Antibody substitutions at a glutaredoxin surface

A tryptophan sits in a loop of our target, immediately before a cysteine and the start of a helix. The target is a glutaredoxin family protein from Burkholderiaceae, and the binder is an antibody Fv directed at this region. All the structures and binding effects we discuss are computed predictions, and none has been measured.

The target sequence: MKNAAAAAAPLLTLYSRAWCHLCEEMLTELEPLVRAFGARVEVVDVDADPALVECYDELVPVLVYEGVELSRYRLDAERVRAALATRAA

The starting antibody: VH: QVQLVQSGSELKKPGASVKVSCKASGYTFTTYSIHWVRQAPGQGLEWMGWISTITGKPTYADDFKGRFVFSLDTSVSTAYLQISSLKAEDTAVYYCARDPMKPGGKEYWGQGTLVTVSS VL: DIVMTQSPLSLPVTPGEPASISCKSSQSLLDKYFGIIKLAWYLQKPGQSPQLLIYWVSNRASGVPDRFSGSGSGTDFTLKISRVEAEDVGVYYCKQDLGLYAFGQGTKLEIK

The predicted pose of the binder on its target:
């Protein structure tokens, strides 16, 4: 039995911009998956950090989980489900 | 220089179809989404929706779900608005517009295409 | 659905005098993820496509003269022109960018 008090909710990171309809669409599509797995989403403004602007250029949204890119531009729901169902070993 | 050039005016009868084109130049077409905006004569602006040039997926405002179809041909950097089963109330100027890269940045609008639907 | 309501719909002004246009939203325009209020103002001059004036309530778009200013809180927003010039003639729209976009009805500014 895993210690539930030590297990933090899975955290998905969405690299985004304030002015981005694709980003809003991905976030909307992500919400039911987040709810189903008890996960959380952190939305990161790439324009607030020059290193993130360089890394992501103009090409957002990008969804990352535990350092691995799960989706870009359009949500890959199957890949997100697989990642959230599998605890990081 | 960035330009959006729309097809010419159209005169149509009720029940016909029309396809308005919006040809983009001066930038990488798949980097920016295309919006469609309607303005009936003497009336205000109505946002109709947008299409992602990366994914090809359209999003429509509620009043424009049905007879209005957004599409793309990325090989010629062109977005299309097709309106089927035209009605007199579809008479309007239709604009395409490109998403800005950043807030407050330059917005690019087509010159507008007048579609007139009359018996 | 967020409804944007402008007043007045017609605004005759004397050159050199101030002008003020009101816009109300049916709900908050706050983007909770970015902490910004997604309200913009556009001007459509006669015979032209619309152009952005103000974004995020109070930020002037590039090239917009400083006689244009925006303000607001909650669901009430205002565009002000400190001294109207002949080139300011046209229709002013507020627009919300939270969710599916929506424009206000427009305010026609005319020189009297």
């Amino acid at each position: 039995m895993k210690n539930a008090a030590a297990a933090a909710a899975p955290l998905l990171t969405l690299y985004s911009r304030a002015w981005c309809h694709l980003c809003e669409e991905m976030l909307t599509e992500l919400e039911p998956l987040v709810r189903a797995f008890g996960a959380r989403v952190e939305v990161v403004d790439v324009d607030a950090d020059p290193a993130l602007v360089e890394c992501y250029d103009e090409l957002v949204p990008v969804l990352v989980y535990e350092g691995v890119e799960l989706s870009r531009y359009r949500l890959d729901a199957e890949r997100v489900r697989a990642a959230l169902a599998t605890r990081a070993a | 220089q960035v330009q959006l050039v729309q097809s010419g005016s159209e005169l149509k009868k009720p029940g016909a179809s029309v396809k308005v084109s919006c040809k983009a130049s001066g930038y990488t077409f798949t980097t920016y989404s295309i919006h469609w905006v309607r303005q009936a004569p003497g009336q205000g602006l109505e946002w109709m929706g947008w299409i992602s040039t990366i994914t090809g997926k359209p999003t429509y405002a509620d009043d424009f779900k049905g007879r209005f179809v957004f599409s793309l041909d990325t090989s010629v950097s062109t977005a299309y608005l097709q309106i089927s089963s035209l009605k007199a109330e579809d008479t309007a100027v239709y604009y395409c517009a490109r998403d800005p890269m950043k807030p407050g940045g330059k917005e690019y609008w087509g010159q507008g295409t007048l579609v007139t639907v009359s018996s | 659905d967020i409804v944007m309501t402008q007043s007045p719909l017609s605004l005759p002004v004397t050159p050199g005098e101030p002008a003020s246009i009101s816009c109300k939203s049916s709900q908050s325009l706050l983007d909770k993820y970015f902490g910004i209020i997604k309200l913009a103002w556009y001007l459509q001059k006669p015979g032209q496509s619309p152009q952005l004036l103000i974004y995020w309530v109070s930020n002037r778009a590039s090239g917009v003269p400083d006689r244009f200013s925006g303000s607001g809180s909650g669901t009430d927003f205002t565009l002000k022109i400190s001294r109207v010039e002949a080139e300011d003639v046209g229709v002013y729209y507020c627009k919300q960018d939270l969710g599916l976009y929506a424009f206000g009805q427009g305010t026609k500014l005319e020189i009297k």

H: and L: mark the antibody's heavy and light chains, each numbered sequentially, and residues without a prefix belong to the target. Each candidate is made from the parent, the best design so far, and compared with it.

1. We begin with H:D99P + H:M101Y, which is predicted to impair binding severely. In the parent, H:M101 lies against E58, while H:D99 has no steady partner. The candidate finds no reliable pose. Proline may distort CDR-H3, but we cannot separate its effect from the tyrosine's.

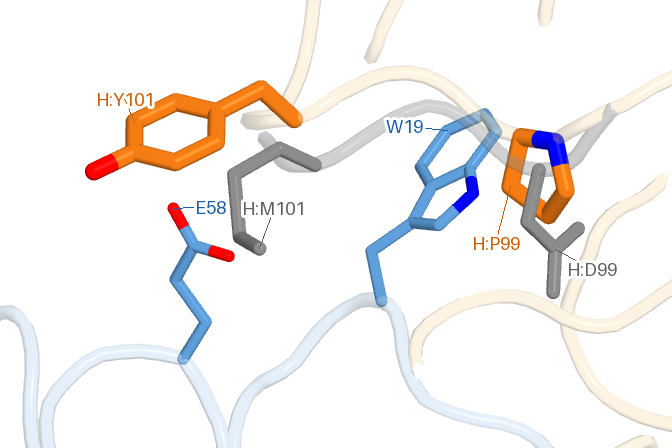
H:D99P + H:M101Y is overlaid on the parent's pose near W19 and E58, with old side chains gray, new ones orange and target residues blue. These views use one predicted model apiece and draw its polar contacts as dashes; the text follows the consensus of the predictions, so the two can differ.

2. With H:T31Y + H:H35L + L:Y33G, predicted binding is greatly reduced. The parent sets H:H35 against H21, and L:Y33 against L27 and V43. No dependable complex emerges, perhaps partly because glycine has no side chain to cover that hydrophobic pair.

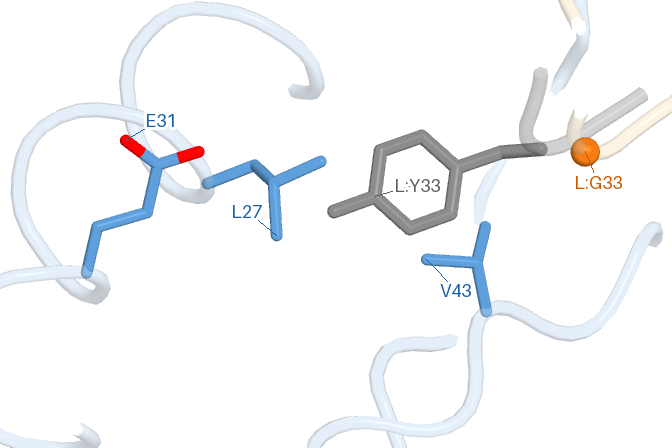
L:Y33G is overlaid on the parent's pose beside L27, E31 and V43.

3. H:T31Y + L:F34N underperforms badly in silico. H:T31 has no steady contact to lose, but L:F34 spans S16, R17, A18, V43 and D45. A small, polar asparagine probably cannot replace that broad ring, although the candidate's placement is too uncertain to tell.

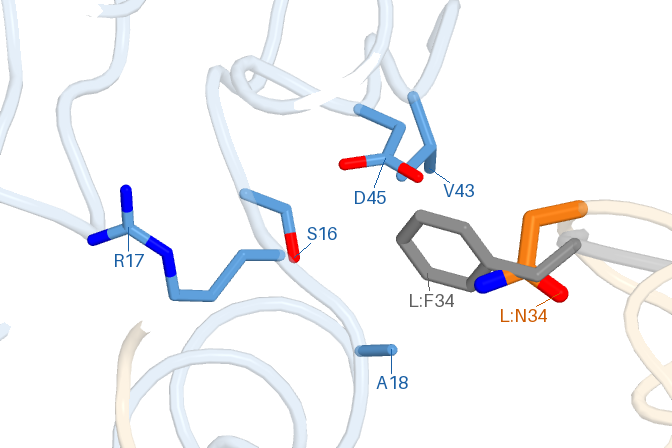
L:F34N is shown with S16, R17, A18, V43 and D45.

4. H:Y32H + L:K38R is predicted to destabilize the complex greatly. H:Y32 only grazes E58, whereas L:K38 hydrogen-bonds to the A18 backbone and forms a salt bridge with E24. Arginine keeps the charge, but its wider tip may fit poorly. We have no trustworthy pose to check.

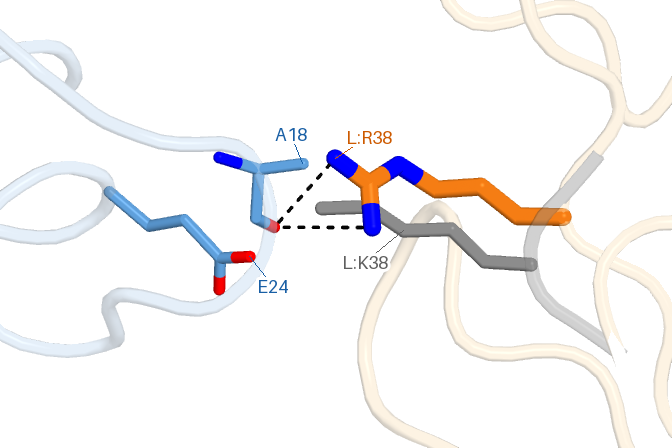
L:K38R appears beside A18 and E24.

5. For H:P103M + L:W56S, predicted binding is reduced. Both original residues meet the tryptophan loop, H:P103 at W19 and L:W56 at A18. The new arrangement is unresolved, and losing either proline's rigidity or tryptophan's broad face could be responsible.

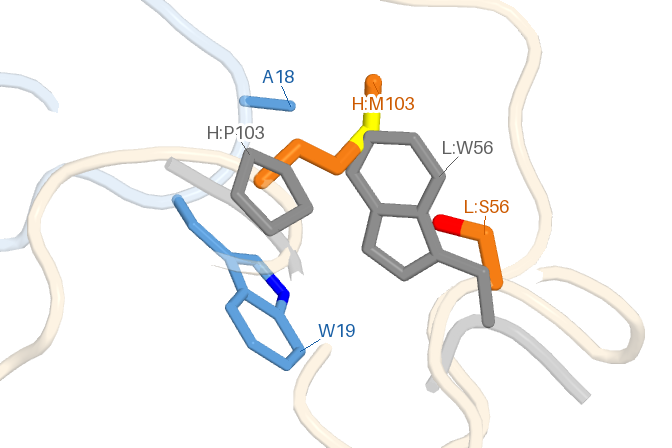
H:P103M + L:W56S is shown with A18 and W19.

6. H:Y32N + L:F34P + L:Y101E is predicted to impair binding severely. Three rings go at once, including the wide contact of L:F34 and the tyrosine L:Y101, which both touches and hydrogen-bonds to H21. These combined losses may explain why no convincing pose forms.

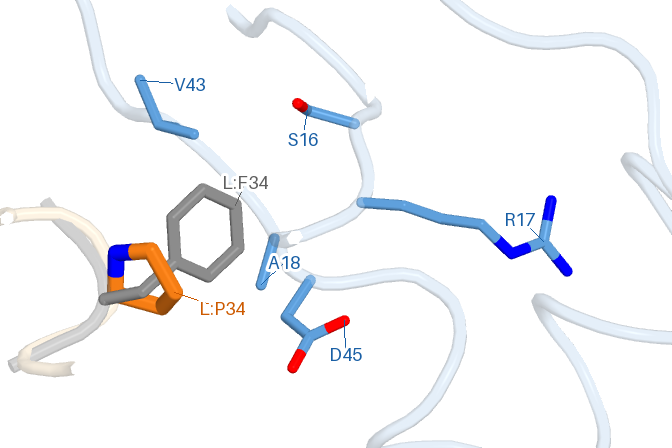
L:F34P is overlaid on the parent's pose among S16, R17, A18, V43 and D45.

7. H:Y32F + H:M101F underperforms by a wide margin in silico. Both positions border E58 in the parent. One substitution removes a hydroxyl that could suit this carboxylate, and the other exchanges a flexible chain for a ring. Without a reliable structure, the cause stays open.

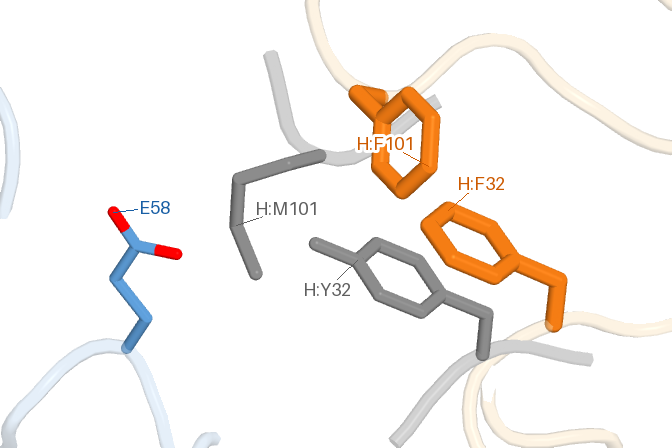
H:Y32F + H:M101F appears beside E58.

8. With H:S52Y + H:I54L, predicted binding falls sharply. In the parent's CDR-H2, H:S52 brushes L22 and H:I54 rests on Y73. The candidate cannot be placed with confidence, possibly because tyrosine needs more room than the serine leaves. The starting antibody is still the parent.

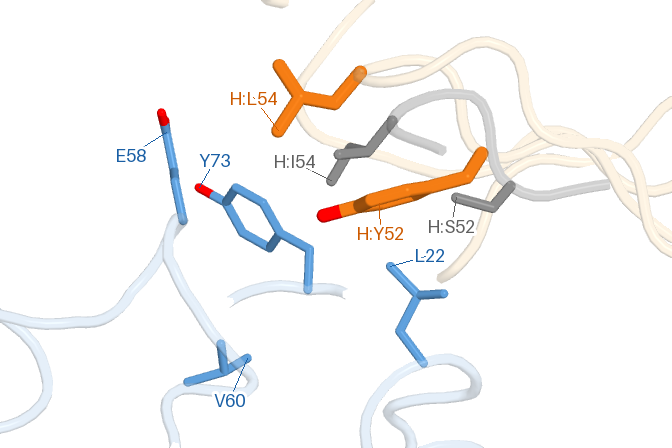
H:S52Y + H:I54L is shown with L22, E58, V60 and Y73.

9. H:S52V + H:T59R + H:E107D is predicted to improve binding. Valine packs against L22, a plausible gain from pairing two nonpolar side chains, while H:R59 and H:D107 make no steady contact. Elsewhere, H:T28 hydrogen-bonds to E58, H:S33 meets H21 and H:D99 meets W19, although H:P103 leaves W19 and H:K57 loses its salt bridge to E29. We cannot credit any one substitution, and all three pass into the new parent.

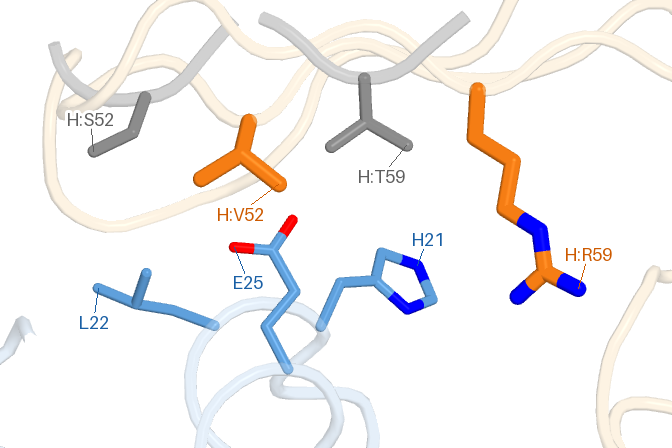
H:S52V + H:T59R is shown with H21, L22 and E25.

10. H:T28I + H:S33V leaves predicted binding about unchanged. Isoleucine gives up the hydrogen bond to E58, and valine touches H21 as serine does. New contacts elsewhere, including a salt bridge from H:K102 to D57, may offset the loss. We keep the parent.

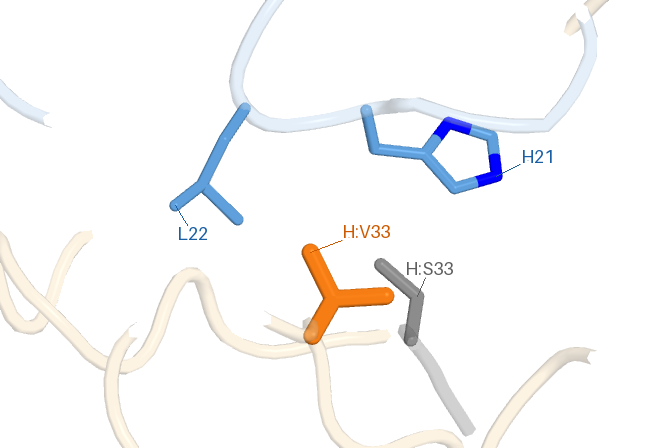
H:S33V appears beside H21 and L22.

11. H:P103V + L:Y55L is predicted to destabilize the complex. In this parent, H:P103 lies against D47, and the framework residue L:Y55 against W19. The candidate's pose is uncertain, but a looser CDR-H3 or the loss of an aromatic neighbor for W19 would be a reasonable explanation.

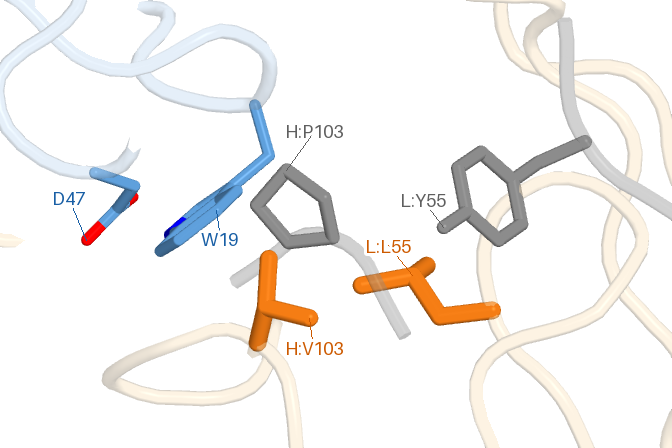
H:P103V + L:Y55L is shown with W19 and D47.

12. With H:P103W + L:F34I, predicted binding is greatly reduced. Tryptophan adds bulk where proline meets D47, and isoleucine replaces the ring covering V43 and D45. No credible pose results. Hydrophobicity alone may be insufficient at L:F34, though the heavy-chain substitution could equally be responsible.

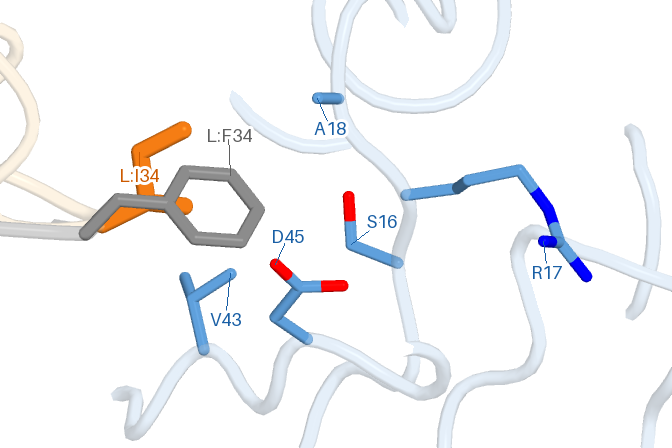
L:F34I appears among S16, R17, A18, V43 and D45.

13. H:D99F + H:P100A underperforms in silico. Both parent residues touch W19. Alanine keeps that contact, but phenylalanine, despite its size, finds no steady partner. The light chain regains contacts with A18, apparently too little compensation as H:T28 also loses E58 and H:I54 loses L22.

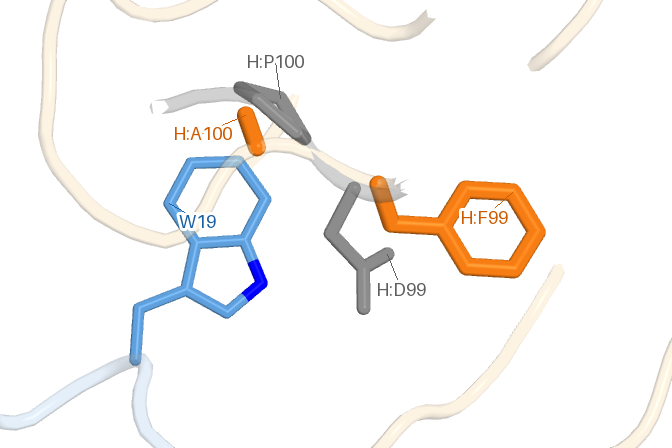
H:D99F + H:P100A is shown at W19, with the parent overlaid on the new pose.

14. H:S33N + L:Y33D is predicted to impair binding severely. Asparagine replaces a small contact with H21, and aspartate replaces the ring over L27 and V43. Burying a charge against those hydrocarbons should be costly, though no reliable pose is available to support that reading.

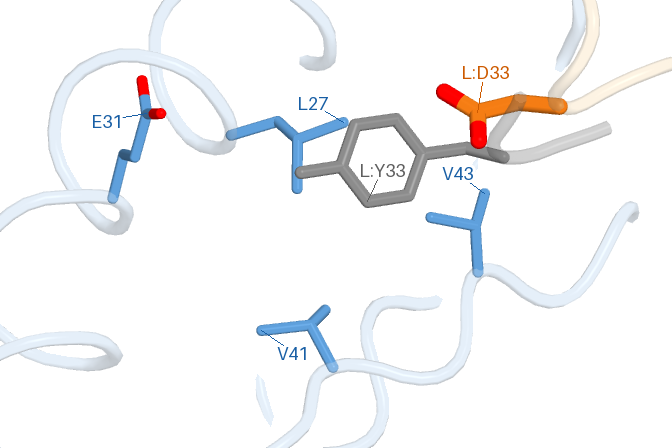
L:Y33D appears with L27, E31, V41 and V43.

15. For H:D99R + L:Y55M, predicted binding drops steeply. Both original side chains contact W19, and the candidate has no well-defined placement. Reversing a charge beside the tryptophan while removing a ring may disrupt the pocket around it.

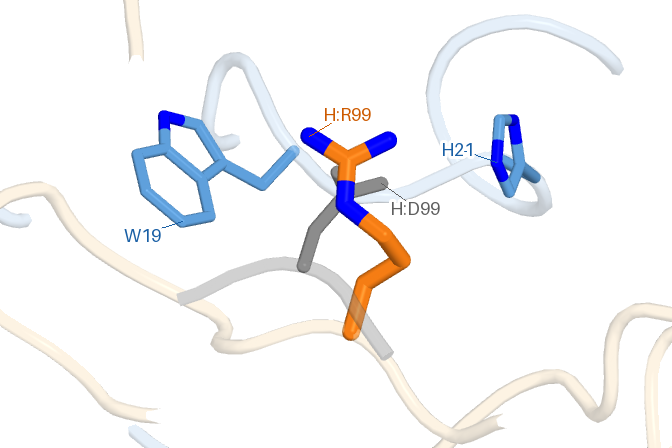
H:D99R is shown beside W19 and H21.

16. H:P100I + H:M101W outperforms the parent in silico. Isoleucine maintains the contact with W19. Where methionine only skims R17 and D47, tryptophan lies against R17, C20 and V60, suggesting that its double ring fills this surface better. H:Y32 takes over from H:T28 in bonding to E58, and H:V52 extends to H21 and E25, while L:K38 loses its salt bridge to E24. We carry both substitutions forward.

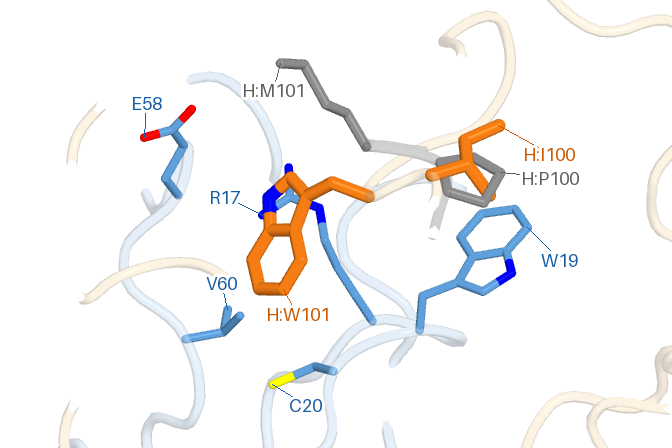
H:P100I + H:M101W is shown with R17, W19, C20, E58 and V60.

17. H:D99E + L:Y33L is predicted to stabilize the complex. The parent's aspartate hardly reaches W19, whereas glutamate, one carbon longer, rests against it and hydrogen-bonds to H21. Leucine gives up L27 but keeps a nonpolar contact with V43, and H:K102 pairs with D57. The added reach may explain the gain, although neither substitution is tested alone. This candidate becomes the parent.

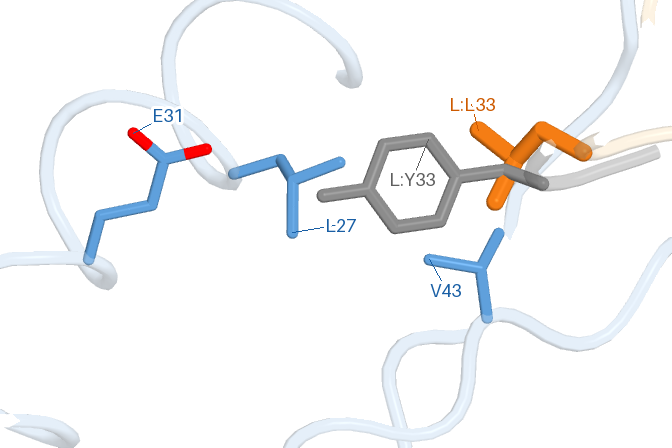
L:Y33L appears beside L27, E31 and V43.

18. With H:V52A + L:L33K, predicted binding is greatly reduced. Alanine keeps L22 but loses H21 and E25, and lysine touches L27 instead of V43. The H:T55 hydrogen bond to E25 and the H:K102 salt bridge disappear, although H:H35 gains a bond to H21. Thinner packing and a charge on a hydrophobic patch probably outweigh that gain, and the parent stands.

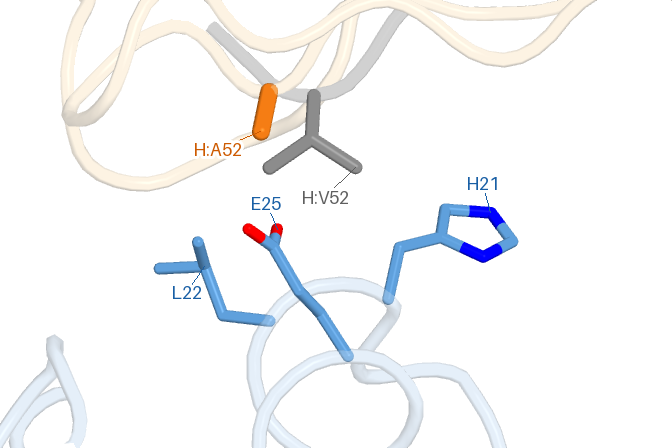
H:V52A is shown with H21, L22 and E25.

The best design is candidate 17, which carries H:S52V + H:T59R + H:D99E + H:P100I + H:M101W + H:E107D + L:Y33L. It far outperforms the starting antibody in silico, though its modelled interface is only moderately confident.

Its sequence: VH: QVQLVQSGSELKKPGASVKVSCKASGYTFTTYSIHWVRQAPGQGLEWMGWIVTITGKPRYADDFKGRFVFSLDTSVSTAYLQISSLKAEDTAVYYCAREIWKPGGKDYWGQGTLVTVSS VL: DIVMTQSPLSLPVTPGEPASISCKSSQSLLDKLFGIIKLAWYLQKPGQSPQLLIYWVSNRASGVPDRFSGSGSGTDFTLKISRVEAEDVGVYYCKQDLGLYAFGQGTKLEIK

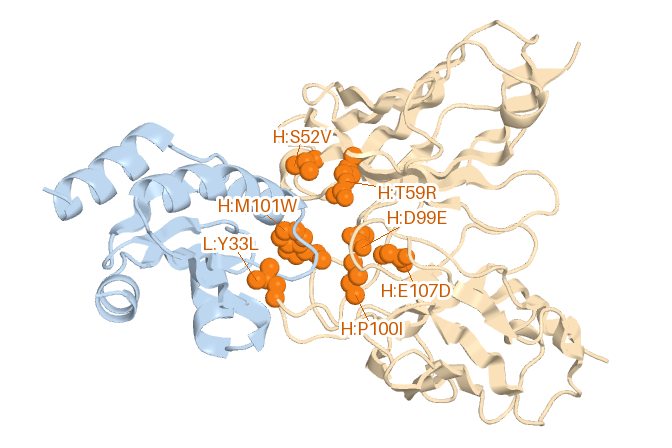
The whole final complex has the target in pale blue and the antibody in pale orange, with side chains that differ from the start as orange spheres.

So what does this target want? Every candidate combines substitutions, so preferences at single positions are inferences. The predictions favor surrounding W19 with H:I100, H:P103 and the rings of L:Y55 and L:W56. Beside them, they favor an acid long enough to reach H21, H:E99, and a tryptophan across R17, C20 and V60, H:W101. Candidates with phenylalanine or tyrosine in place of that tryptophan fare poorly.

Along the helix, they favor a compact, branched H:V52 against H21, L22 and E25, with H:I54 between L22 and Y73, and with H:W50 and L:Y101 engaging H21. In CDR-L1, they favor a hydrophobic L:L33 over V43 and an aromatic L:F34 over S16 to A18 and D45. Polar partners meet the target's acids: H:Y32 for E58, H:T55 for E25, H:K57 for E29 and H:K102 for D57.

The predictions argue against glycine or a charge at L:L33, against removing the ring of L:F34 or the rings around W19, and against replacing H:P103. They also disfavor tyrosine or alanine at H:V52, and proline, phenylalanine or arginine at H:E99.